A nanobody against glucose-inhibited division protein B

The target was glucose-inhibited division protein B from Halomonas, possibly a single domain of it.

Target sequence: MVVLALLALTACSDREEKVRQATLAVLVNQAEQLDGSRVATQGVVRHFEDPLHYWIEDEDLNRVEIFPHERIAPHLGETVRVVGVFEYSSAEGRRVTLESVEPIKTP

Starting nanobody, numbered sequentially along the chain: EVQLVESGGGLVQPGGSLRLSCAASGGTFSTDLMGWFRQAPGKEREFVAAIRLSDGYTAYADSVKGRFTISADNSKNTAYLQMNSLKPEDTAVYYCAKYRYPGLDDWGQGTLVTVSS

Folding the sequences together gives this model.
């Protein structure tokens, strides 16, 4: 029961206060360094259907997978700005869990 | 299960050329990316080039634009990297990567390229 207040103190504060603006290229090239950060980034929404995945990508083919699927699926084919928690591991790859998503104008 | 096998590395003089190949087997390749990364001793892996197999779109790191060309033969699940005008700073282990899922990379074992007089 006694565990551990130790953990909780610092992490919540730091995450709430910092949203890092990062291109997809930065997220790909610095994935390990940015793991756990809140990020703002943008790209075009694309997907596979089988198995089902959604991601955003840029013109250099940098990609970050986006979750949850129900929040991103309505934006398929659109350019979006997303804010969320970025995570990277060798088992699960680069992903952002959305806090917000907003279409950017498409002429 | 995907296996990636790189070949074509070696020792070459500055200004020379090499062609790397990466053959992929197993798994599904529709709409997938294949790419090349490199890692010099004591440095982090860096992106070199990628090709989207579905439509042939290509991307390159600035340091290699104009000198390297990525291509693919979809019928053989093989990507190629033509490296021209090689410089000593191109010396690295070159890894082929396949992007089965967005954000999840599979890697080959690497092929060493040494550019030295």
């Amino acid at each position: 029961m006694v565990v551990l207040a130790l953990l909780a103190l610092t992490a919540c504060s730091d995450r709430e206060e910092k949203v890092r603006q990062a291109t997809l290229a930065v997220l790909v090239n610095q994935a390990e360094q940015l793991d756990g950060s809140r990020v703002a980034t943008q790209g075009v929404v694309r997907h596979f259907e089988d198995p089902l995945h959604y991601w955003i990508e840029d013109e250099d083919l940098n990609r970050v997978e986006i979750f949850p699927h129900e929040r991103i699926a309505p934006h398929l084919g659109e350019t979006v700005r997303v804010v969320g928690v970025f995570e990277y591991s060798s088992a699960e790859g680069r992903r952002v869990t959305l806090e917000s998503v907003e279409p950017i104008k498409t002429p | 299960e995907v296996q990636l096998v790189e070949s074509g590395g070696g020792l070459v003089q500055p200004g020379g050329s090499l062609r790397l190949s990466c053959a992929a087997s197993g798994g599904t390749f529709s709409t997938d990316l294949m790419g090349w990364f490199r890692q010099a001793p004591g440095k982090e892996r860096e992106f070199v080039a990628a090709i989207r197999l579905s439509d042939g779109y290509t991307a390159y790191a600035d340091s290699v634009k104009g000198r390297f060309t990525i291509s693919a033969d979809n019928s053989k699940n093989t990507a190629y990297l033509q490296m021209n005008s090689l410089k000593p700073e191109d010396t690295a282990v070159y890894y082929c990567a396949k992007y089965r899922y967005p954000g999840l990379d599979d890697w080959g074992q690497g092929t060493l390229v040494t550019v030295s007089s």

Every structure and every effect on binding described here came from computation, not from experiment.

We began in the binder's CDR1 with D32->F, which was expected to bind more weakly than the template, meaning the best design so far. An acid became an aromatic ring, but neither version had a reliable position on the target, so contacts could not explain the loss.

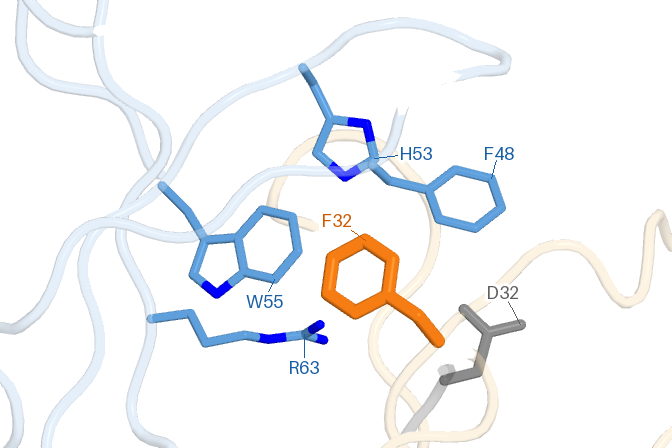
D32->F near target F48, H53, W55 and R63, with the old side chain gray, the new one orange and target residues blue. Each close-up shows one of several predicted models, with close polar atoms joined by dashes; the description keeps to bonds found in a majority of the models.

After D32->N at the same position, the binder was predicted to hold on more loosely than the template. Asparagine kept roughly the shape of aspartate without its charge, and the placement remained uncertain.

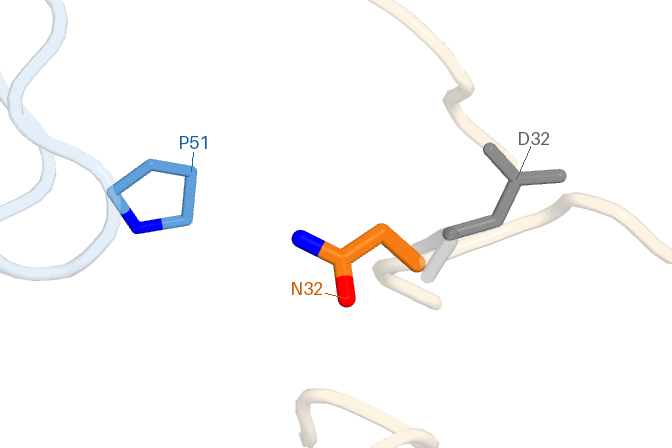
D32->N near target P51, with the old binder laid onto the new pose.

In CDR2, Y57->E against the template gave the predicted advantage to the template. Trading an aromatic ring for an acid produced no dependable interface to inspect.

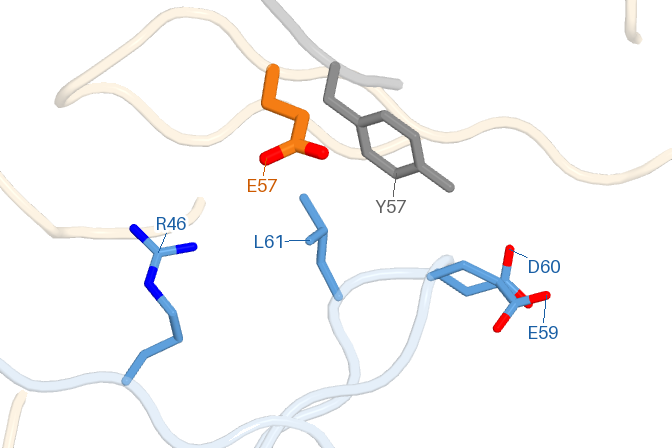
Y57->E near target R46, E59, D60 and L61.

What P102->F/G103->A, in CDR3, did to predicted binding was essentially nothing. Unlike the template, this variant did find a defined position: F102 lay against the target's H53 and E65, and the backbone of A103 hydrogen-bonded to the target's R94. Those contacts brought no clear gain, so we kept the template.

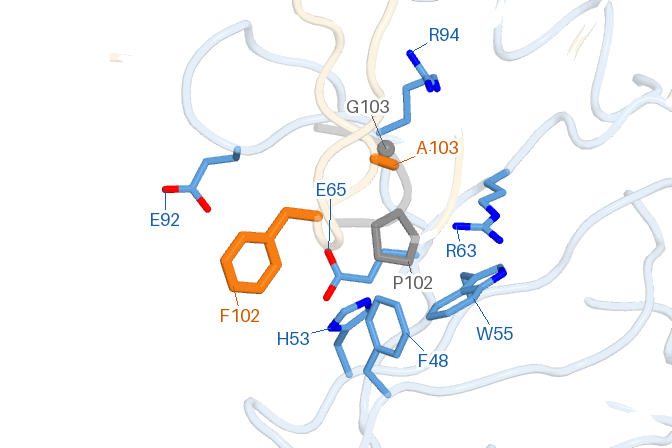
P102->F/G103->A near target H53, W55, R63, E65 and R94.

One would have expected R52->W, in CDR2, to bind more weakly than the template. A flexible, positive side chain gave way to a bulky ring, with no trustworthy contacts before or after.

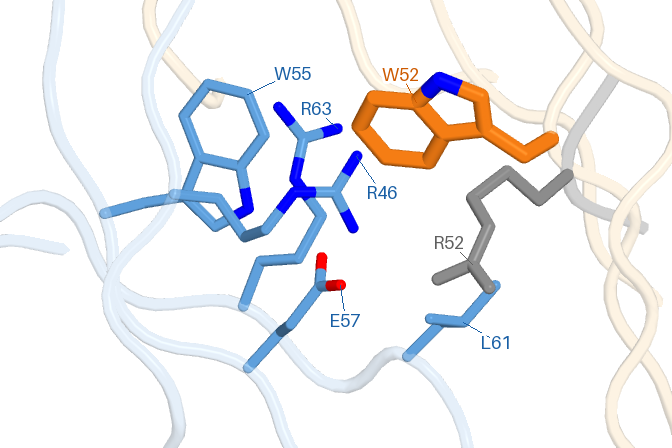
R52->W near target R46, W55, E57, L61 and R63.

With R52->M, the modelled hold on the target was also looser. Methionine was long and flexible like arginine, though uncharged, and it too left the binder's position unresolved.

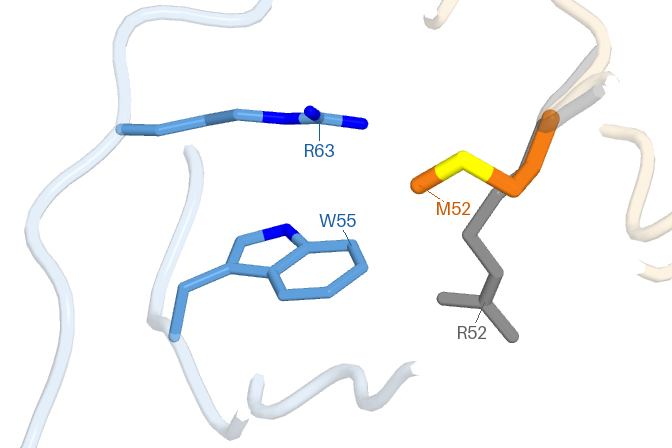
R52->M near target W55 and R63, with the old binder laid onto the new pose.

Setting R52->E/Y57->F against the template, the predictions favored the template. This pair reversed one charge in CDR2 and removed a hydroxyl. Without a settled complex or either substitution tested alone, we could not apportion the loss.

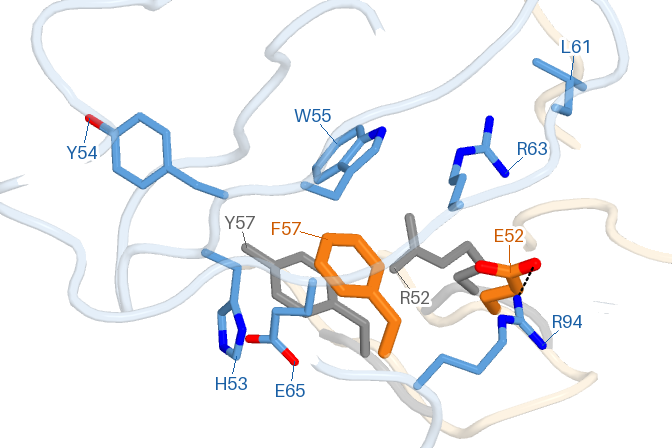
R52->E/Y57->F near target H53, W55, L61, R63 and E65, with the old binder laid onto the new pose.

Back in CDR1, the effect of L33->W was to reduce predicted binding. The larger hydrophobic side chain did not establish a binding mode, and the cause stayed unclear.

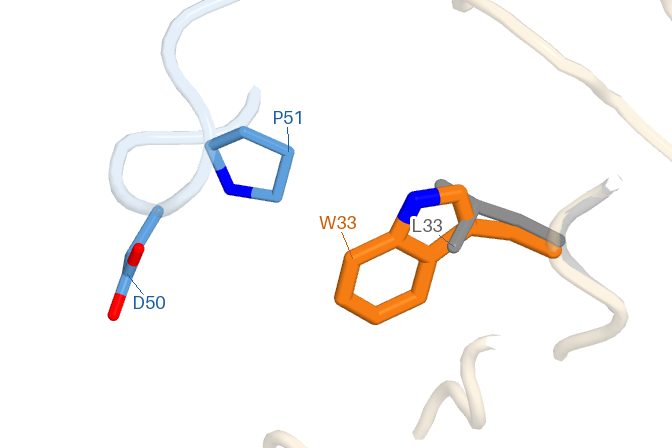
L33->W near target D50 and P51, with the old binder laid onto the new pose.

The CDR3 variant P102->S was expected to bind about as tightly as the template. Serine should have freed the backbone that proline constrained, but the placement was still uncertain. The starting sequence remained our template.

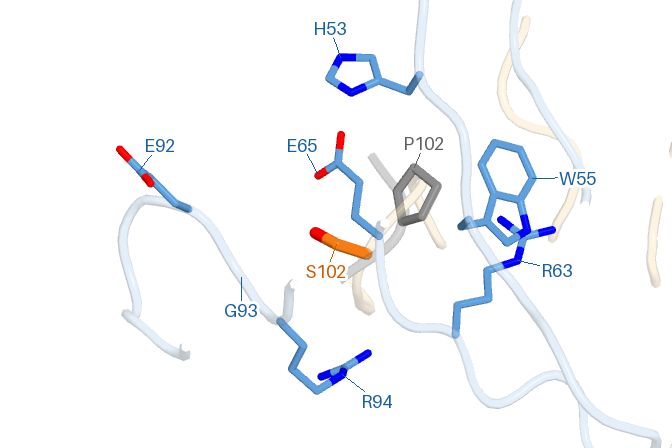
P102->S near target H53, W55, R63, E65 and R94.

After Y99->E, also in CDR3, the binder was predicted to hold on far more tightly. With tyrosine there had been no reliable complex. Now there was one, with E99 resting against the target's R63 and forming a salt bridge to it. That arginine sat on a strand, and pairing it with an acid plausibly anchored the binder. This variant became the template.

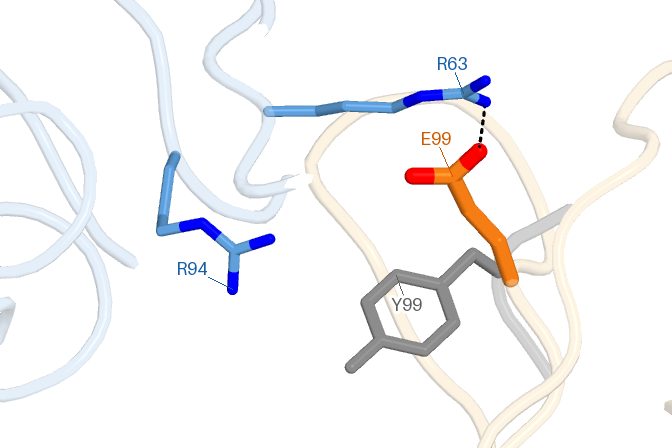
Y99->E near target R63 and R94.

L33->V/A59->F, spanning CDR1 and CDR2, left a large predicted advantage with the template. The binder's L33 had nestled against target L61 and R63, which the shorter valine only grazed, while F59 met target D60 just as alanine had. The binder shifted, and its D32 lost a salt bridge to target R63 and its contact with target F48. A new bridge from binder E99 to target R94 did not compensate. Either the shorter residue or the bulkier one could have been responsible.

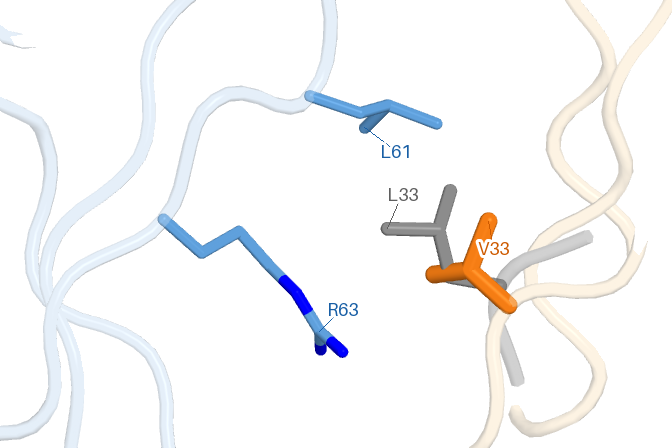
The L33->V substitution near target L61 and R63.

What G103->D did in CDR3 was reduce predicted binding. The glycine had made a backbone-to-backbone hydrogen bond with target R94, whereas aspartate merely brushed target S90, G93 and R94. The binder moved, and its Y101 lost a hydrogen bond to the backbone of target E92. Even beside an arginine an acid did not help, perhaps because this close backbone approach had little room for one.

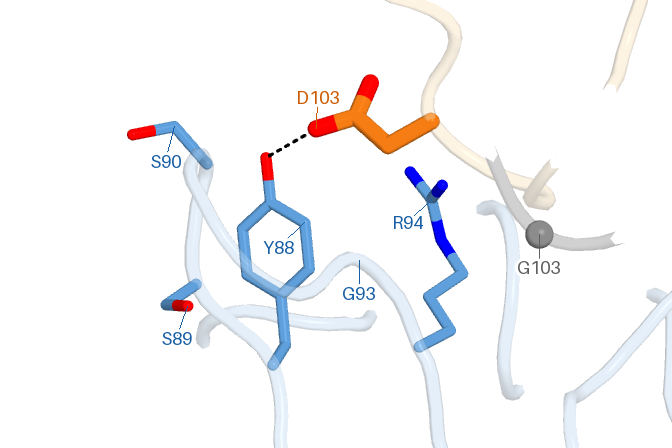
G103->D near target S90, G93 and R94, with the old binder laid onto the new pose.

One would have expected D105->F, further along CDR3, to bind more tightly than the template. Surprisingly, it gave up a salt bridge to target R94, and the phenylalanine found no lasting partner. Elsewhere, binder T31, A59 and P102 gained contacts with target H53, L61 and R63, respectively, and binder R52 no longer sat near the like charge of target R63. Binder D32 lost target F48, and binder Y101 lost its hydrogen bond. The benefit therefore seemed indirect, a resettling of the loops. We carried F105 forward with E99.

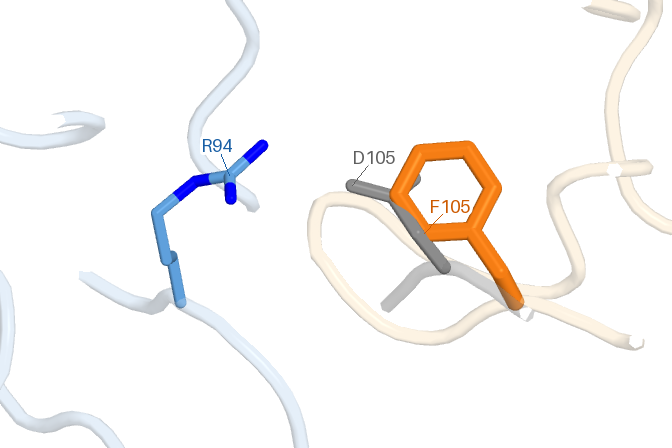
D105->F near target R94.

After D32->N on this new template, the modelled hold was about as tight as before. The salt bridge to target R63 became a hydrogen bond, suggesting that a neutral polar partner could serve here, although the same substitution had cost the starting design. We kept aspartate.

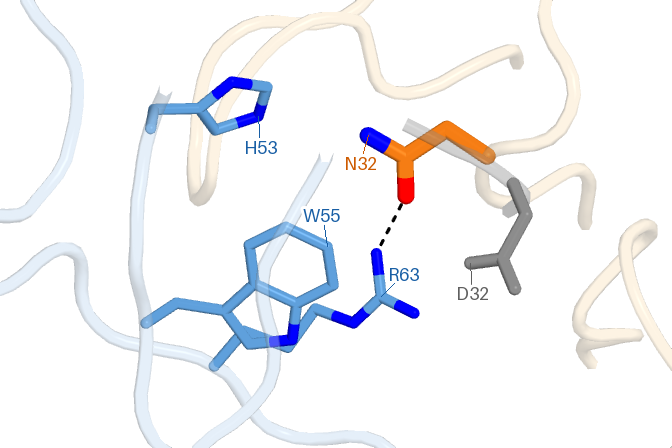
D32->N near target H53, W55 and R63.

For P102->R versus the template, the predicted advantage went to the template by a wide margin. Proline had fitted against target W55, R63, V64 and E65. Arginine kept the backbone hydrogen bond to target R94, but reached toward target E65, F67, E92 and G93, forming a salt bridge with E92. Binder T31 and L104 also lost target H53 and A91, respectively. The new charge pair was apparently a poor exchange for proline's snug fit, which mattered now that the binder had a defined position.

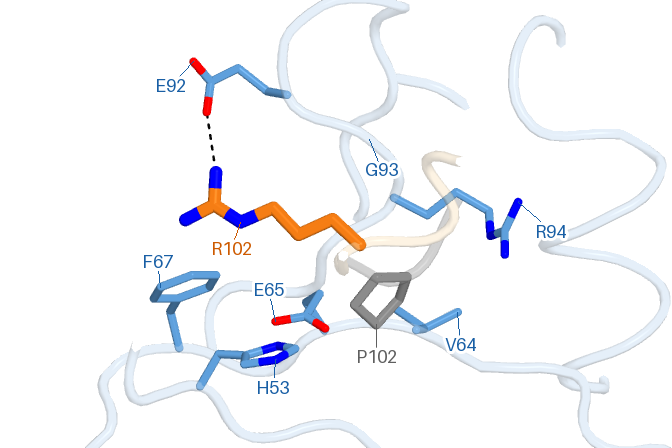
P102->R near target V64, E65, F67, E92 and R94.

Revisited on this template, the effect of D32->F was to reduce predicted binding. The salt bridge to target R63 disappeared, and the ring made no persistent contact in its place, while binder E99's new bridge to target R94 was not enough to compensate. Taken with the asparagine result, this suggested that position 32 needed a polar partner for R63.

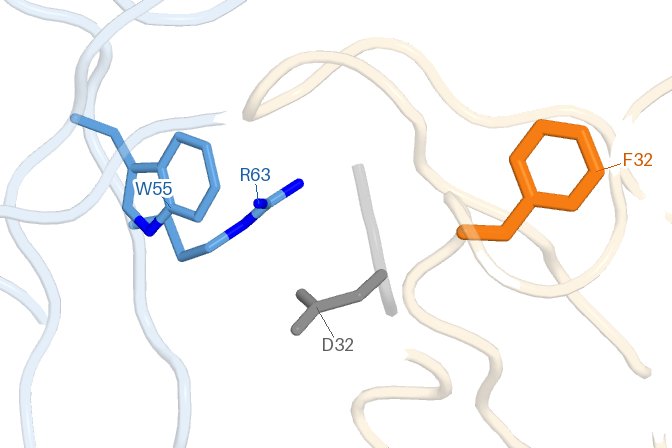
D32->F near target W55 and R63.

The T31->F/S54->G variant, altered in CDR1 and CDR2, was expected to bind more tightly than the template. The binder's T31 had lain against target H53 and W55, whereas F31 only skimmed target F48. Position 54 had no stable contact as serine or glycine. The gains appeared elsewhere: binder D32 settled against target F48 and W55, and binder E99 added a salt bridge to target R94, though binder L33 lost target L61. Neither substitution was tested alone, so the credit belonged to the pair, and both were kept.

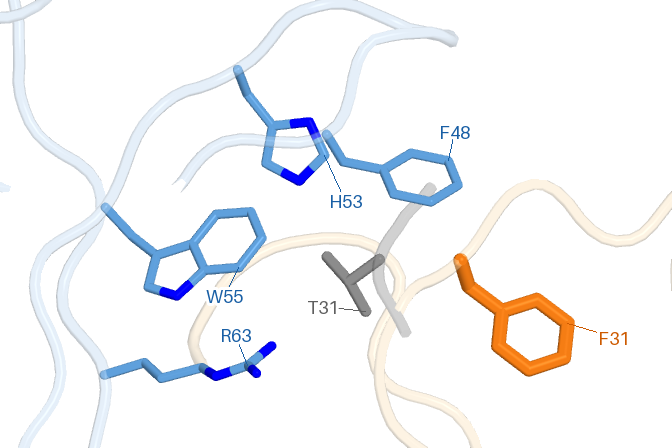
The T31->F substitution near target F48, H53, W55 and R63.

That variant was the best overall. It carried T31->F/S54->G/Y99->E/D105->F, had a confidently modelled interface, and was predicted to bind far better than the starting design.

Final sequence: EVQLVESGGGLVQPGGSLRLSCAASGGTFSFDLMGWFRQAPGKEREFVAAIRLGDGYTAYADSVKGRFTISADNSKNTAYLQMNSLKPEDTAVYYCAKERYPGLFDWGQGTLVTVSS

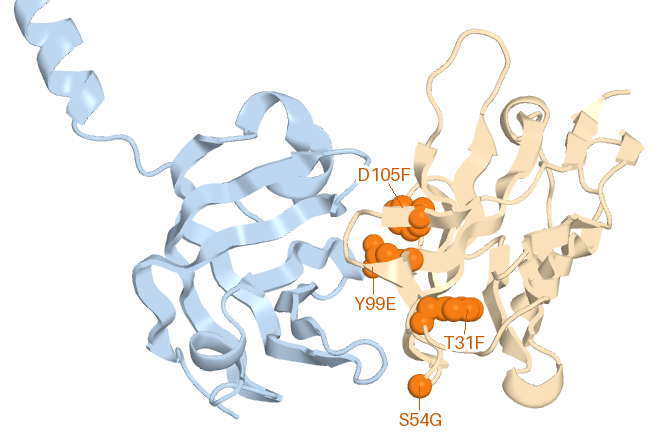
The final complex, with the target pale blue, the binder pale orange and side chains that differ from the start as orange spheres.

So what did this target want? Above all, the predictions favored acids facing the arginines on its strands. Binder E99 bridged target R63 and R94, and binder D32 bridged target R46 and R63, with asparagine a tolerable stand-in once the interface had formed. They also favored compact CDR3 residues: P102, fitting against target W55, R63, V64 and E65 with its backbone bonded to R94, and glycine at 103.

Around that core, binder L33 rested on target R63, binder Y57 and A59 covered the target's E59 to L61 stretch, and binder R52 paired with target E57 despite lying near R46. Binder Y101 met target P51 and H53, and binder L104 met target A91 and G93.

The predictions argued against a large aromatic at binder position 32, arginine at 102, aspartate at 103, and valine at 33 combined with phenylalanine at 59. They also discouraged adding salt bridges for their own sake, since one variant gained a bridge and fared far worse, while another gave one up and improved.